# Reading an Antibody Interface on a Winged Helix-Turn-Helix Domain

The most distinctive residue of this site is a methionine, a greasy side chain in a short loop just after a helix. Around it lie glutamates and a tyrosine on helices, and a lysine-rich stretch near the end of the chain. The target is a winged helix-turn-helix domain-containing protein from Francisella; many proteins with this fold bind DNA. The binder is an antibody Fv, a heavy-chain and a light-chain variable domain.

Every structure and every outcome below was computed at the binding interface, not measured. Residues are numbered sequentially along each chain shown.

Target: MKVSKECKNQKVFEHLNSGMTLTPAEAYREYGTMRLGAIVYDLKQKGYRIENTNPRGKYAVYKMVKFTK

Starting design: VH: EVQLVQSGAEVKKPGESLRISCKGSGYSSRGSVVSWVRQMPGKGLEWMGRILLSSSRTNYSPSFQGHVTLSADKSISTAYLQWSSLKASDTAIYYCARITFNTIGGFDSWGQGTLVTVSS VL: DIQMTQSPSSLSASVGDRVTITCRASQSIYSNLNWYQQKPGKAPKLLIYAATKLQSGVPSRFSGRLSGTDFTLTISSLQPEDFATYYCQQDFSQTITFGQGTKVEIK

In the starting model, heavy-chain Arg50, Leu52 and Arg57 faced the target's helices and methionine loop, while the light chain mostly met the lysine-rich end.

## 1. Heavy-chain Leu52Pro + light-chain Ala50Gln

This mutant ranked lower than the starting design, the best design so far. Leu52, in CDR-H2, had rested against the target's His15, and Ala50, in CDR-L2, against Lys66. The mutant's modelled placement was too uncertain to read new contacts. Proline is smaller than leucine, so it may have covered His15 less well, but the two mutations were not separated. Neither was kept.

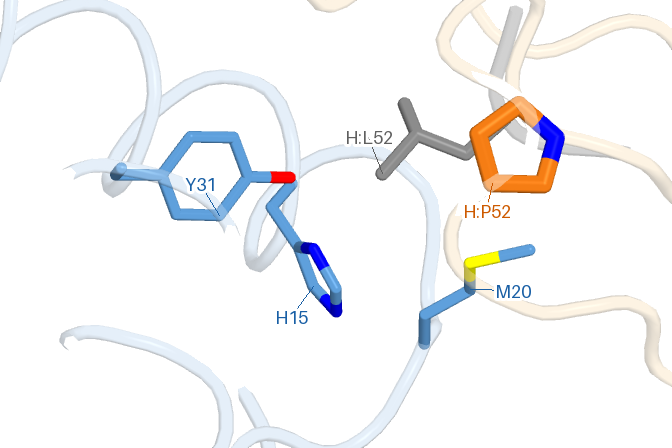
Heavy-chain Leu52Pro laid onto the earlier design's pose, with the old side chain in gray, the new one in orange, and the target's His15, Met20 and Tyr31 in blue. Throughout, dashed lines are the polar contacts of just the one model drawn; only those that persist from model to model count as bonds in the text.

## 2. Heavy-chain Arg50Gly + heavy-chain Gly105Thr

The pair was predicted to bind worse than the best design so far. Arg50, in CDR-H2, had used its side chain to hydrogen-bond the backbone of the target's Ser18 and had covered Met20. Gly105, in CDR-H3, only grazed Lys66. Glycine has no side chain to replace arginine's contacts, a likely part of the loss. The mutant's own pose was unreliable, and the starting design stayed in place.

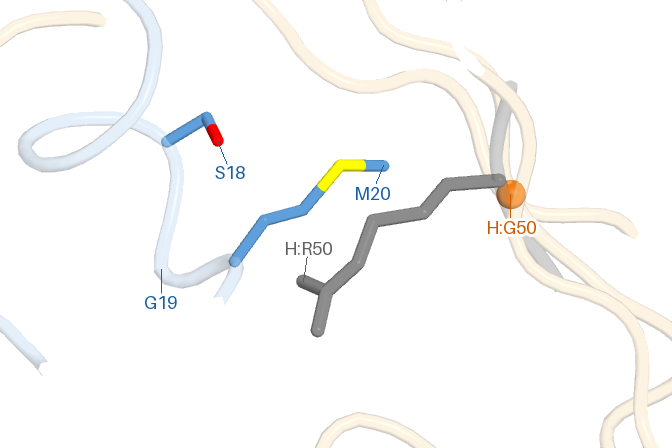
Heavy-chain Arg50Gly beside the target's Ser18, Gly19 and Met20.

## 3. Heavy-chain Phe101Ile + heavy-chain Ile104Pro

This double mutant ranked higher, and both CDR-H3 mutations were carried forward. Phe101 had only brushed the target's Asn17, and Ile101 made no lasting contact. Ile104 had packed against Lys66 and hydrogen-bonded it through its backbone; Pro104 merely skimmed it. Light-chain Asp91 also lost its salt bridge with Lys66, while heavy-chain Arg57 gained packing against Glu30. That one gain hardly explains the improvement, given what was lost.

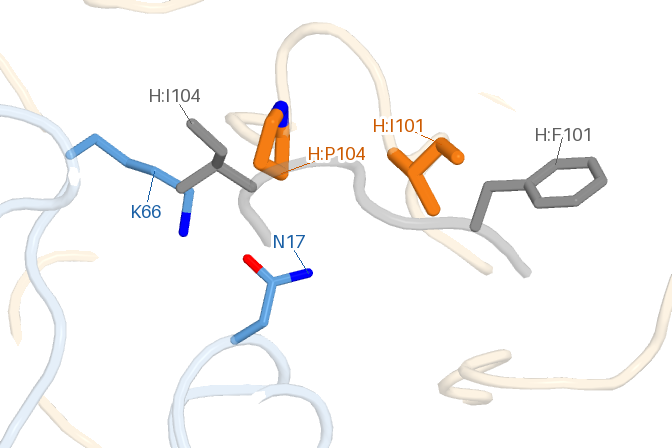
Heavy-chain Ile104Pro and Phe101Ile near the target's Asn17 and Lys66.

## 4. Heavy-chain Leu52Asn + heavy-chain Ser55Leu + light-chain Lys53Val

The triple mutant was predicted to be severely damaging. In the best design so far, Leu52 covered the target's Glu14, His15 and Met20, Ser55 lightly touched Tyr31, and light-chain Lys53, in CDR-L2, stood clear of the target. No dependable pose emerged for the mutant. Asparagine is polar where leucine is greasy, which may have suited Met20 poorly, though the other two mutations could share the blame. All three were dropped.

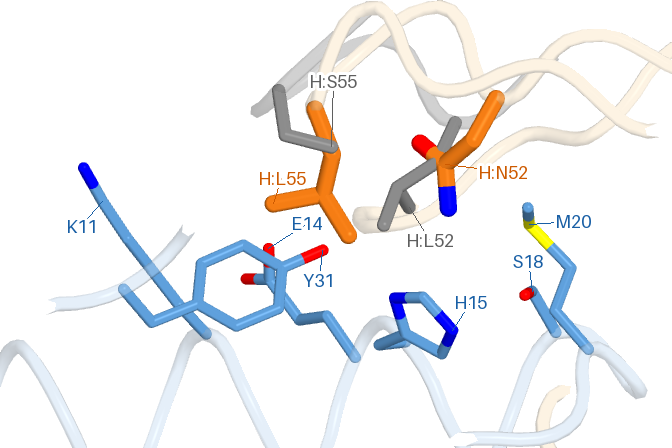
Heavy-chain Leu52Asn and Ser55Leu among the target's Lys11, Glu14, His15, Ser18, Met20 and Tyr31.

## 5. Heavy-chain Leu52Trp + heavy-chain Asn59Ile + light-chain Tyr30Ile

This mutant ranked far lower than the best design so far. Leu52 still sat over Glu14, His15 and Met20 of the target, with Asn59, also in CDR-H2, against Met20. Light-chain Tyr30, in CDR-L1, lay along Thr68 and Lys69. The new contacts could not be resolved. Tryptophan is much bulkier than leucine and may not have fitted the same space, but nothing here isolates it. The best design so far was unchanged.

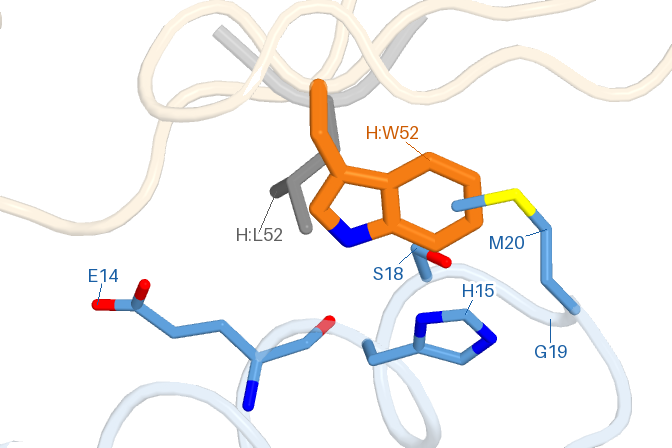
Heavy-chain Leu52Trp laid onto the earlier design's pose, with the target's Glu14, His15, Ser18, Gly19 and Met20.

## 6. Heavy-chain Arg50Tyr + heavy-chain Asn59Ile + light-chain Asn32Val

The combination was predicted to bind much worse. Arg50's side chain had hydrogen-bonded the backbone of the target's Ser18 and packed against Gly19, while Asn59 touched Met20. In CDR-L1, light-chain Asn32 hydrogen-bonded the backbone of Phe67 through its side chain. Valine cannot form that last bond, a plausible contributor. The model gave no trustworthy view of the replacements, so the shares remain unknown. None was carried forward.

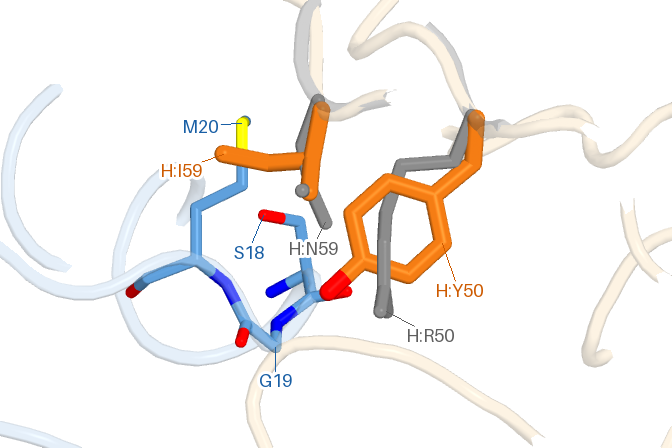
Heavy-chain Arg50Tyr and Asn59Ile laid onto the earlier design's pose, near the target's Ser18, Gly19 and Met20.

## 7. Heavy-chain Gly105Trp + light-chain Asn32Val + light-chain Lys53Val

Again measured against the best design so far, this mutant ranked far lower. Gly105 and light-chain Lys53 had made no stable contact with the target; light-chain Asn32 had both packed against Phe67 and hydrogen-bonded its backbone. As before, valine's nonpolar side chain could not keep that bond, which may have hurt. The large tryptophan is an equally open suspect, since the mutant's pose was unclear. The previous residues stayed.

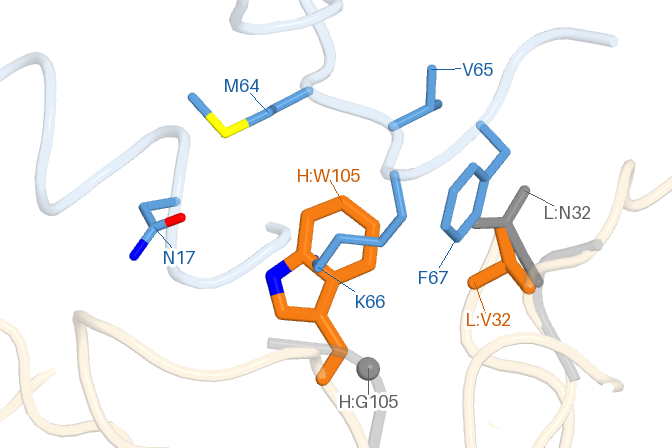
Heavy-chain Gly105Trp and light-chain Asn32Val laid onto the earlier design's pose, around the target's Asn17, Met64, Val65, Lys66 and Phe67.

## 8. Heavy-chain Arg57His + light-chain Ser31Met + light-chain Gln94Asp

The triple mutant was predicted to be advantageous, and all three mutations joined the best design so far. Arg57, in CDR-H2, had packed against the target's Met20 and Glu30 and formed a salt bridge with Glu30. His57 hydrogen-bonded Glu30 instead, kept both packing contacts and added His15. In CDR-L3, light-chain Asp94 kept Gln94's hydrogen bonds to Thr21 but lost Met20. Light-chain Met31, in CDR-L1, gained no firm contact where Ser31 had only grazed Phe67 and Lys69.

Elsewhere, heavy-chain Val33 reached Met20 and Ser55 hydrogen-bonded Tyr31, while Arg50 lost its bond to Ser18 and Asn59 left Met20. The new contacts at Met20 and Tyr31 may have outweighed the losses.

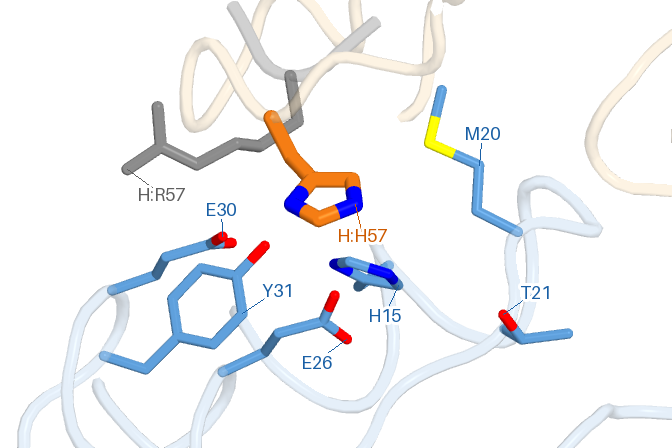
Heavy-chain Arg57His with the target's His15, Met20, Thr21, Glu26, Glu30 and Tyr31.

## 9. Heavy-chain Arg30His + heavy-chain Ile51Arg + heavy-chain Gly106Ala

This mutant was predicted to bind much worse than the best design so far. Arg30, in CDR-H1, had formed a salt bridge with the target's Glu14; His30 kept the packing and made a hydrogen bond. Ile51 had barely met Met20, and Arg51 did not hold it. Residue 106 was clear of the target before and after. Val33 lost Met20, but these modest shifts do not account for so large a drop. All three were rejected.

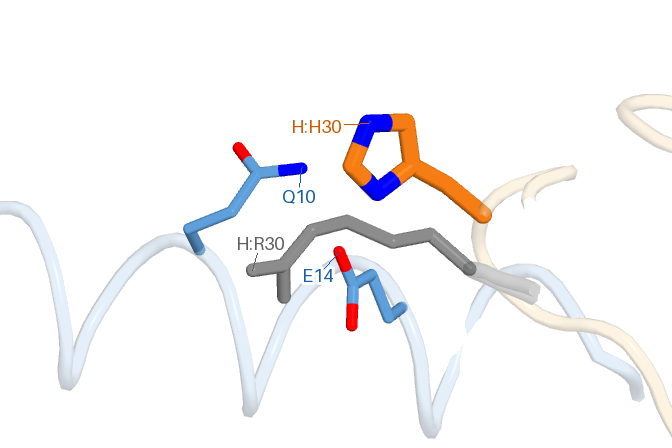
Heavy-chain Arg30His near the target's Gln10 and Glu14.

## 10. Heavy-chain Ser55Thr + heavy-chain Asn102Asp + light-chain Phe92Trp

The set ranked far below the best design so far. Ser55 had hydrogen-bonded and packed against the target's Tyr31. Light-chain Phe92, in CDR-L3, had packed against Lys63 while its backbone hydrogen-bonded the same residue. Asn102, in CDR-H3, had no settled contact. With the mutant's position in doubt, the contacts offer no explanation. The best design so far kept its serine, asparagine and phenylalanine.

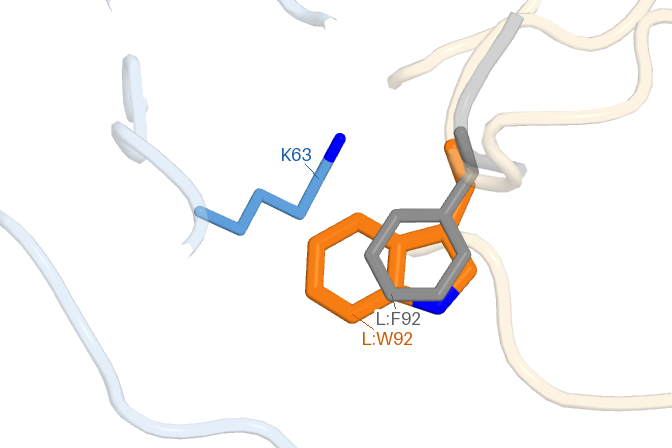
Light-chain Phe92Trp laid onto the earlier design's pose, with the target's Lys63.

## 11. Heavy-chain Arg30His + heavy-chain Thr103Val

The double mutant was predicted to be strongly damaging. Arg30 again held the target's Glu14 by charge. Thr103, in CDR-H3, packed against Ser18 and hydrogen-bonded Lys66 through its backbone. Histidine carries less positive charge than arginine at neutral pH, but it had kept contact with Glu14 in the previous mutant that carried it. The uncertain pose left the cause open, and neither mutation was kept.

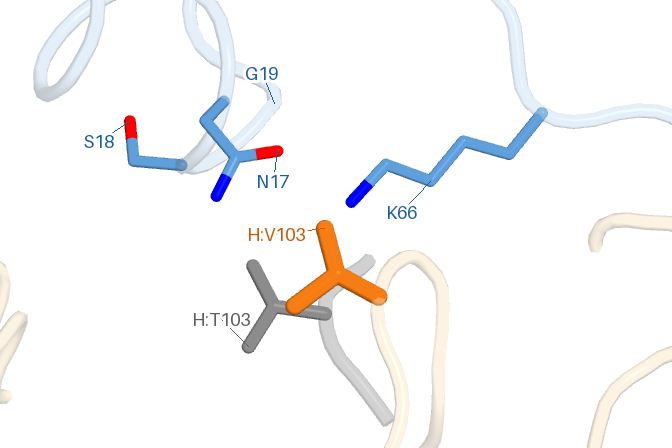
Heavy-chain Thr103Val laid onto the earlier design's pose, with the target's Asn17, Ser18, Gly19 and Lys66.

## 12. Heavy-chain His57Tyr + heavy-chain Thr100Ser + heavy-chain Thr103Ile

This mutant ranked lower. Tyr57 covered the same target residues as His57, namely His15, Met20 and Glu30, but hydrogen-bonded Glu26 rather than Glu30. Residue 100 touched nothing firmly in either design. Ile103 lost Thr103's contacts with Ser18 and Lys66, and Val33 came away from Met20. Asn59 regained Met20, and light-chain Asn32 packed against Phe67. The CDR-H3 losses may have mattered more than these gains. The best design so far stood.

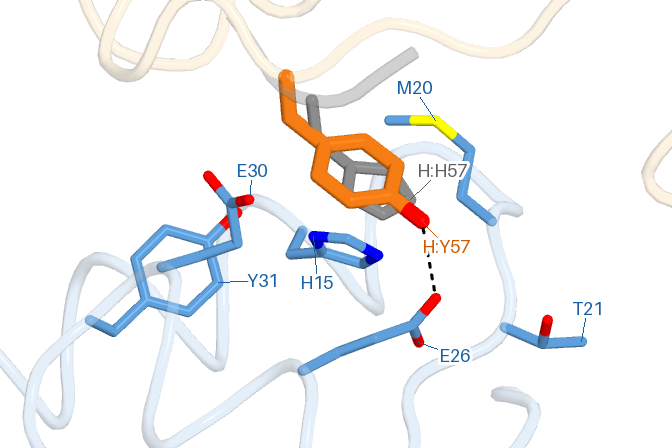
Heavy-chain His57Tyr among the target's His15, Met20, Thr21, Glu26, Glu30 and Tyr31.

## 13. Heavy-chain His57Arg + heavy-chain Pro104Tyr

The pair was predicted to bind far worse than the best design so far. His57 had packed against the target's His15, Met20 and Glu30 and hydrogen-bonded Glu30; Pro104 had rested against Lys66. Arg57 restored the starting residue, whose charge suits Glu30, so charge alone does not explain the fall. Tyrosine is much larger than proline and may have crowded the loop. With no reliable pose, this stayed a guess, and both mutations were set aside.

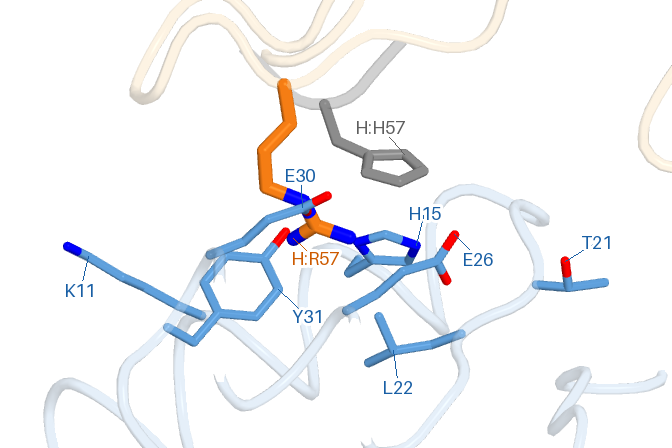
Heavy-chain His57Arg laid onto the earlier design's pose, with the target's Lys11, His15, Thr21, Leu22, Glu26, Glu30 and Tyr31.

## 14. Heavy-chain Arg30His + heavy-chain Ile99Ser + light-chain Phe92Trp

The triple mutant ranked higher, and its three mutations were carried forward. His30 exchanged Arg30's salt bridge with the target's Glu14 for a hydrogen bond and stayed packed against it. Residue 99, in CDR-H3, made no lasting contact either way. Light-chain Trp92 preserved both the packing against Lys63 and the backbone hydrogen bond. Heavy-chain Ile101 gained a backbone hydrogen bond to Lys66, which may have helped; otherwise the contacts say little about the gain.

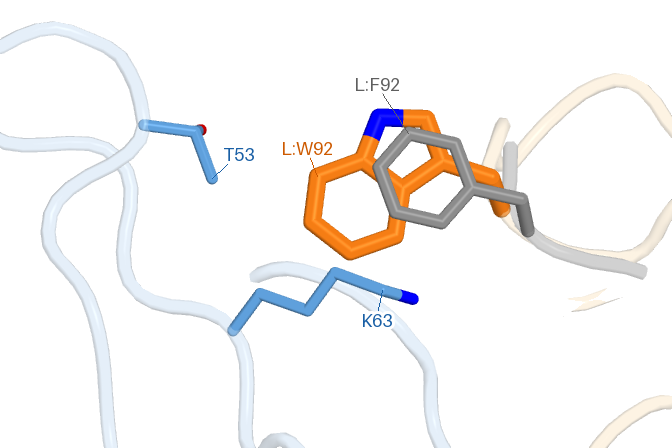
Light-chain Phe92Trp near the target's Thr53 and Lys63.

## 15. Heavy-chain Ile51Arg + heavy-chain Ser55Thr

This pair was predicted to be tolerated, ranking about level with the best design so far. Residue 51 grazed the target's Met20 before and after. Thr55 kept Ser55's hydrogen bond and packing with Tyr31 and also touched Lys11, while Leu52 gained Ser18. Serine and threonine both carry a hydroxyl group, which may be why the exchange was mild. Without a clear gain, the mutations were not adopted.

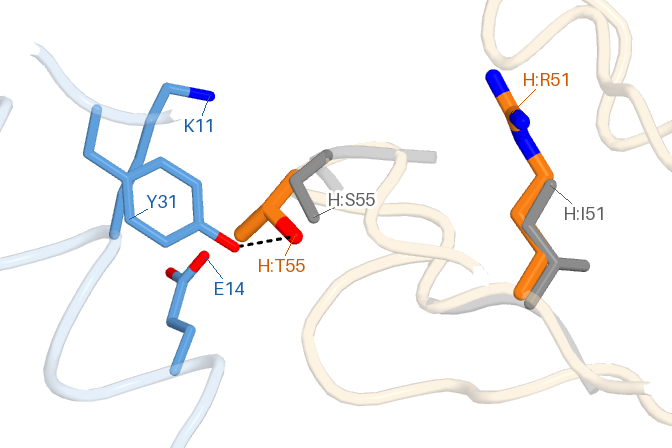
Heavy-chain Ser55Thr and Ile51Arg near the target's Lys11, Glu14 and Tyr31.

## 16. Heavy-chain Ser55Thr + heavy-chain Thr103Val + heavy-chain Gly106Ala

Predicted binding was essentially unchanged. Thr55 again held the target's Tyr31 as serine had. Residues 103 and 106 had no firm contact in either design, which may explain why changing them mattered little here. Leu52 gained Ser18, while His30 lost its hydrogen bond to Glu14. The best design so far remained as it was.

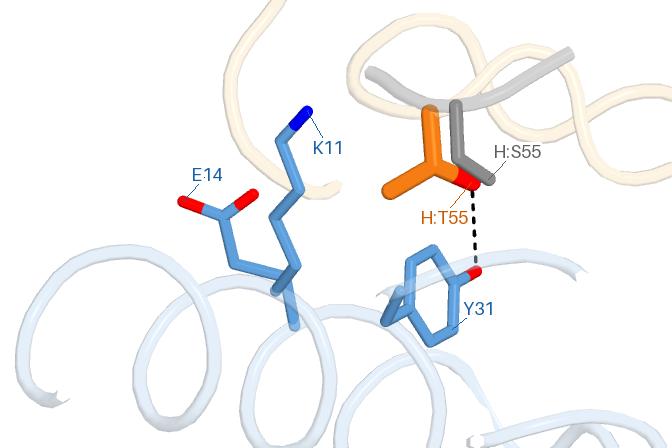
Heavy-chain Ser55Thr with the target's Lys11, Glu14 and Tyr31.

## 17. Heavy-chain Ser54Thr + heavy-chain Ser55Asn + heavy-chain Ile101Leu

This mutant ranked far lower. Ser54, in CDR-H2, had hydrogen-bonded the target's Glu14, but Thr54 only brushed it. Asn55 preserved the contacts with Tyr31. Ile101 had packed against Asn17 and hydrogen-bonded Lys66 through its backbone; Leu101 kept just a glancing touch on each. The lost bonds at 54 and 101 are the likeliest reasons, though they cannot be ranked. An unfavorable closeness between heavy-chain Lys74 and the target's Lys11 also disappeared, without rescuing the mutant. Nothing was carried forward.

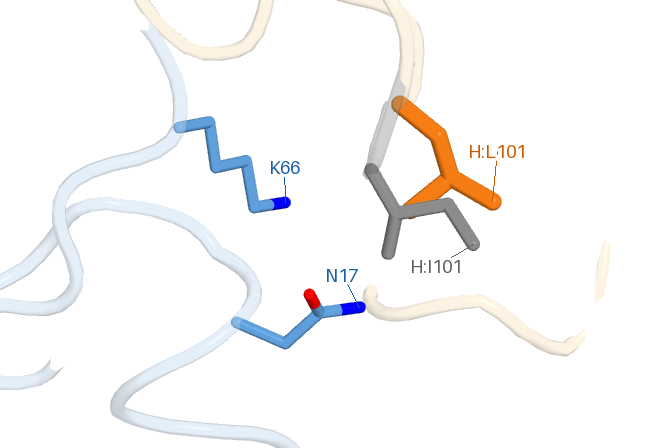
Heavy-chain Ile101Leu near the target's Asn17 and Lys66.

## 18. Heavy-chain Arg50Tyr + heavy-chain Ser54Lys + light-chain Trp92His

The combination was predicted to be highly damaging against the best design so far. Arg50 had packed against the target's Met20, Ser54 had hydrogen-bonded Glu14, and light-chain Trp92 had lain against Lys63 while bonding it through its backbone. Lysine's charge should attract Glu14, so charge there does not explain the drop. Histidine is smaller than tryptophan and may have covered Lys63 less well, but the pose was unsettled. The earlier residues were retained.

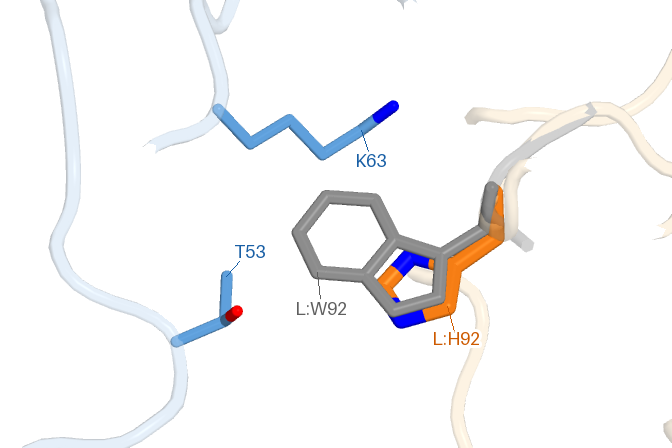
Light-chain Trp92His laid onto the earlier design's pose, with the target's Thr53 and Lys63.

## The final design

The overall best was the design reached with Arg30His + Ile99Ser + Phe92Trp, built on the earlier gains. It ranked far higher than the start, and its interface was modelled with confidence.

Final design: VH: EVQLVQSGAEVKKPGESLRISCKGSGYSSHGSVVSWVRQMPGKGLEWMGRILLSSSHTNYSPSFQGHVTLSADKSISTAYLQWSSLKASDTAIYYCARSTINTPGGFDSWGQGTLVTVSS VL: DIQMTQSPSSLSASVGDRVTITCRASQSIYMNLNWYQQKPGKAPKLLIYAATKLQSGVPSRFSGRLSGTDFTLTISSLQPEDFATYYCQQDWSDTITFGQGTKVEIK

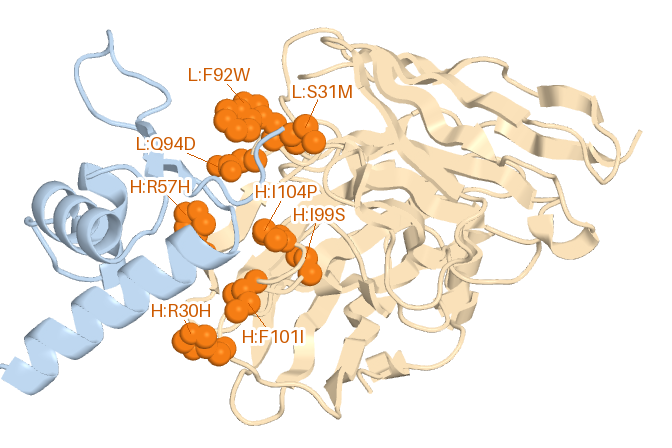
The whole final complex, with the target in pale blue, the binder in pale orange, and the side chains that differ from the start as orange spheres.

## What this target wants from a binder

Around the target's Met20 and His15, the predictions favor a medium-sized greasy side chain at heavy-chain 52. Proline, asparagine and tryptophan each appeared there only in mutants that ranked lower, always with other mutations. Arg50 also deserves caution: glycine and tyrosine fared no better, again in company.

The target's Glu14 and Glu30 favor partners that can hydrogen-bond. Histidine served at heavy-chain 30 and 57 in the final design, although His30 also appeared in two failed combinations. Ser54 is best kept, since the sets with threonine or lysine fell sharply. For Tyr31, a small hydroxyl side chain at heavy-chain 55 looks right: threonine was tolerated twice, though it also sat in one failed set.

At the lysine-rich end, the final model used heavy-chain Ile101 and Pro104 near Lys66, and light-chain Trp92 against Lys63. Light-chain Met31, without firm contact when introduced, there lay against Phe67, Thr68 and Lys69. Light-chain Asp94 held Thr21. Polar Asn32 is prudent to keep on the light chain, because both valine sets ranked far lower.

The predictions advise against bulk at heavy-chain 104 and 105 and lost polarity at light-chain 32, but these warnings come from combined mutations. Single mutations would be the fairest next test.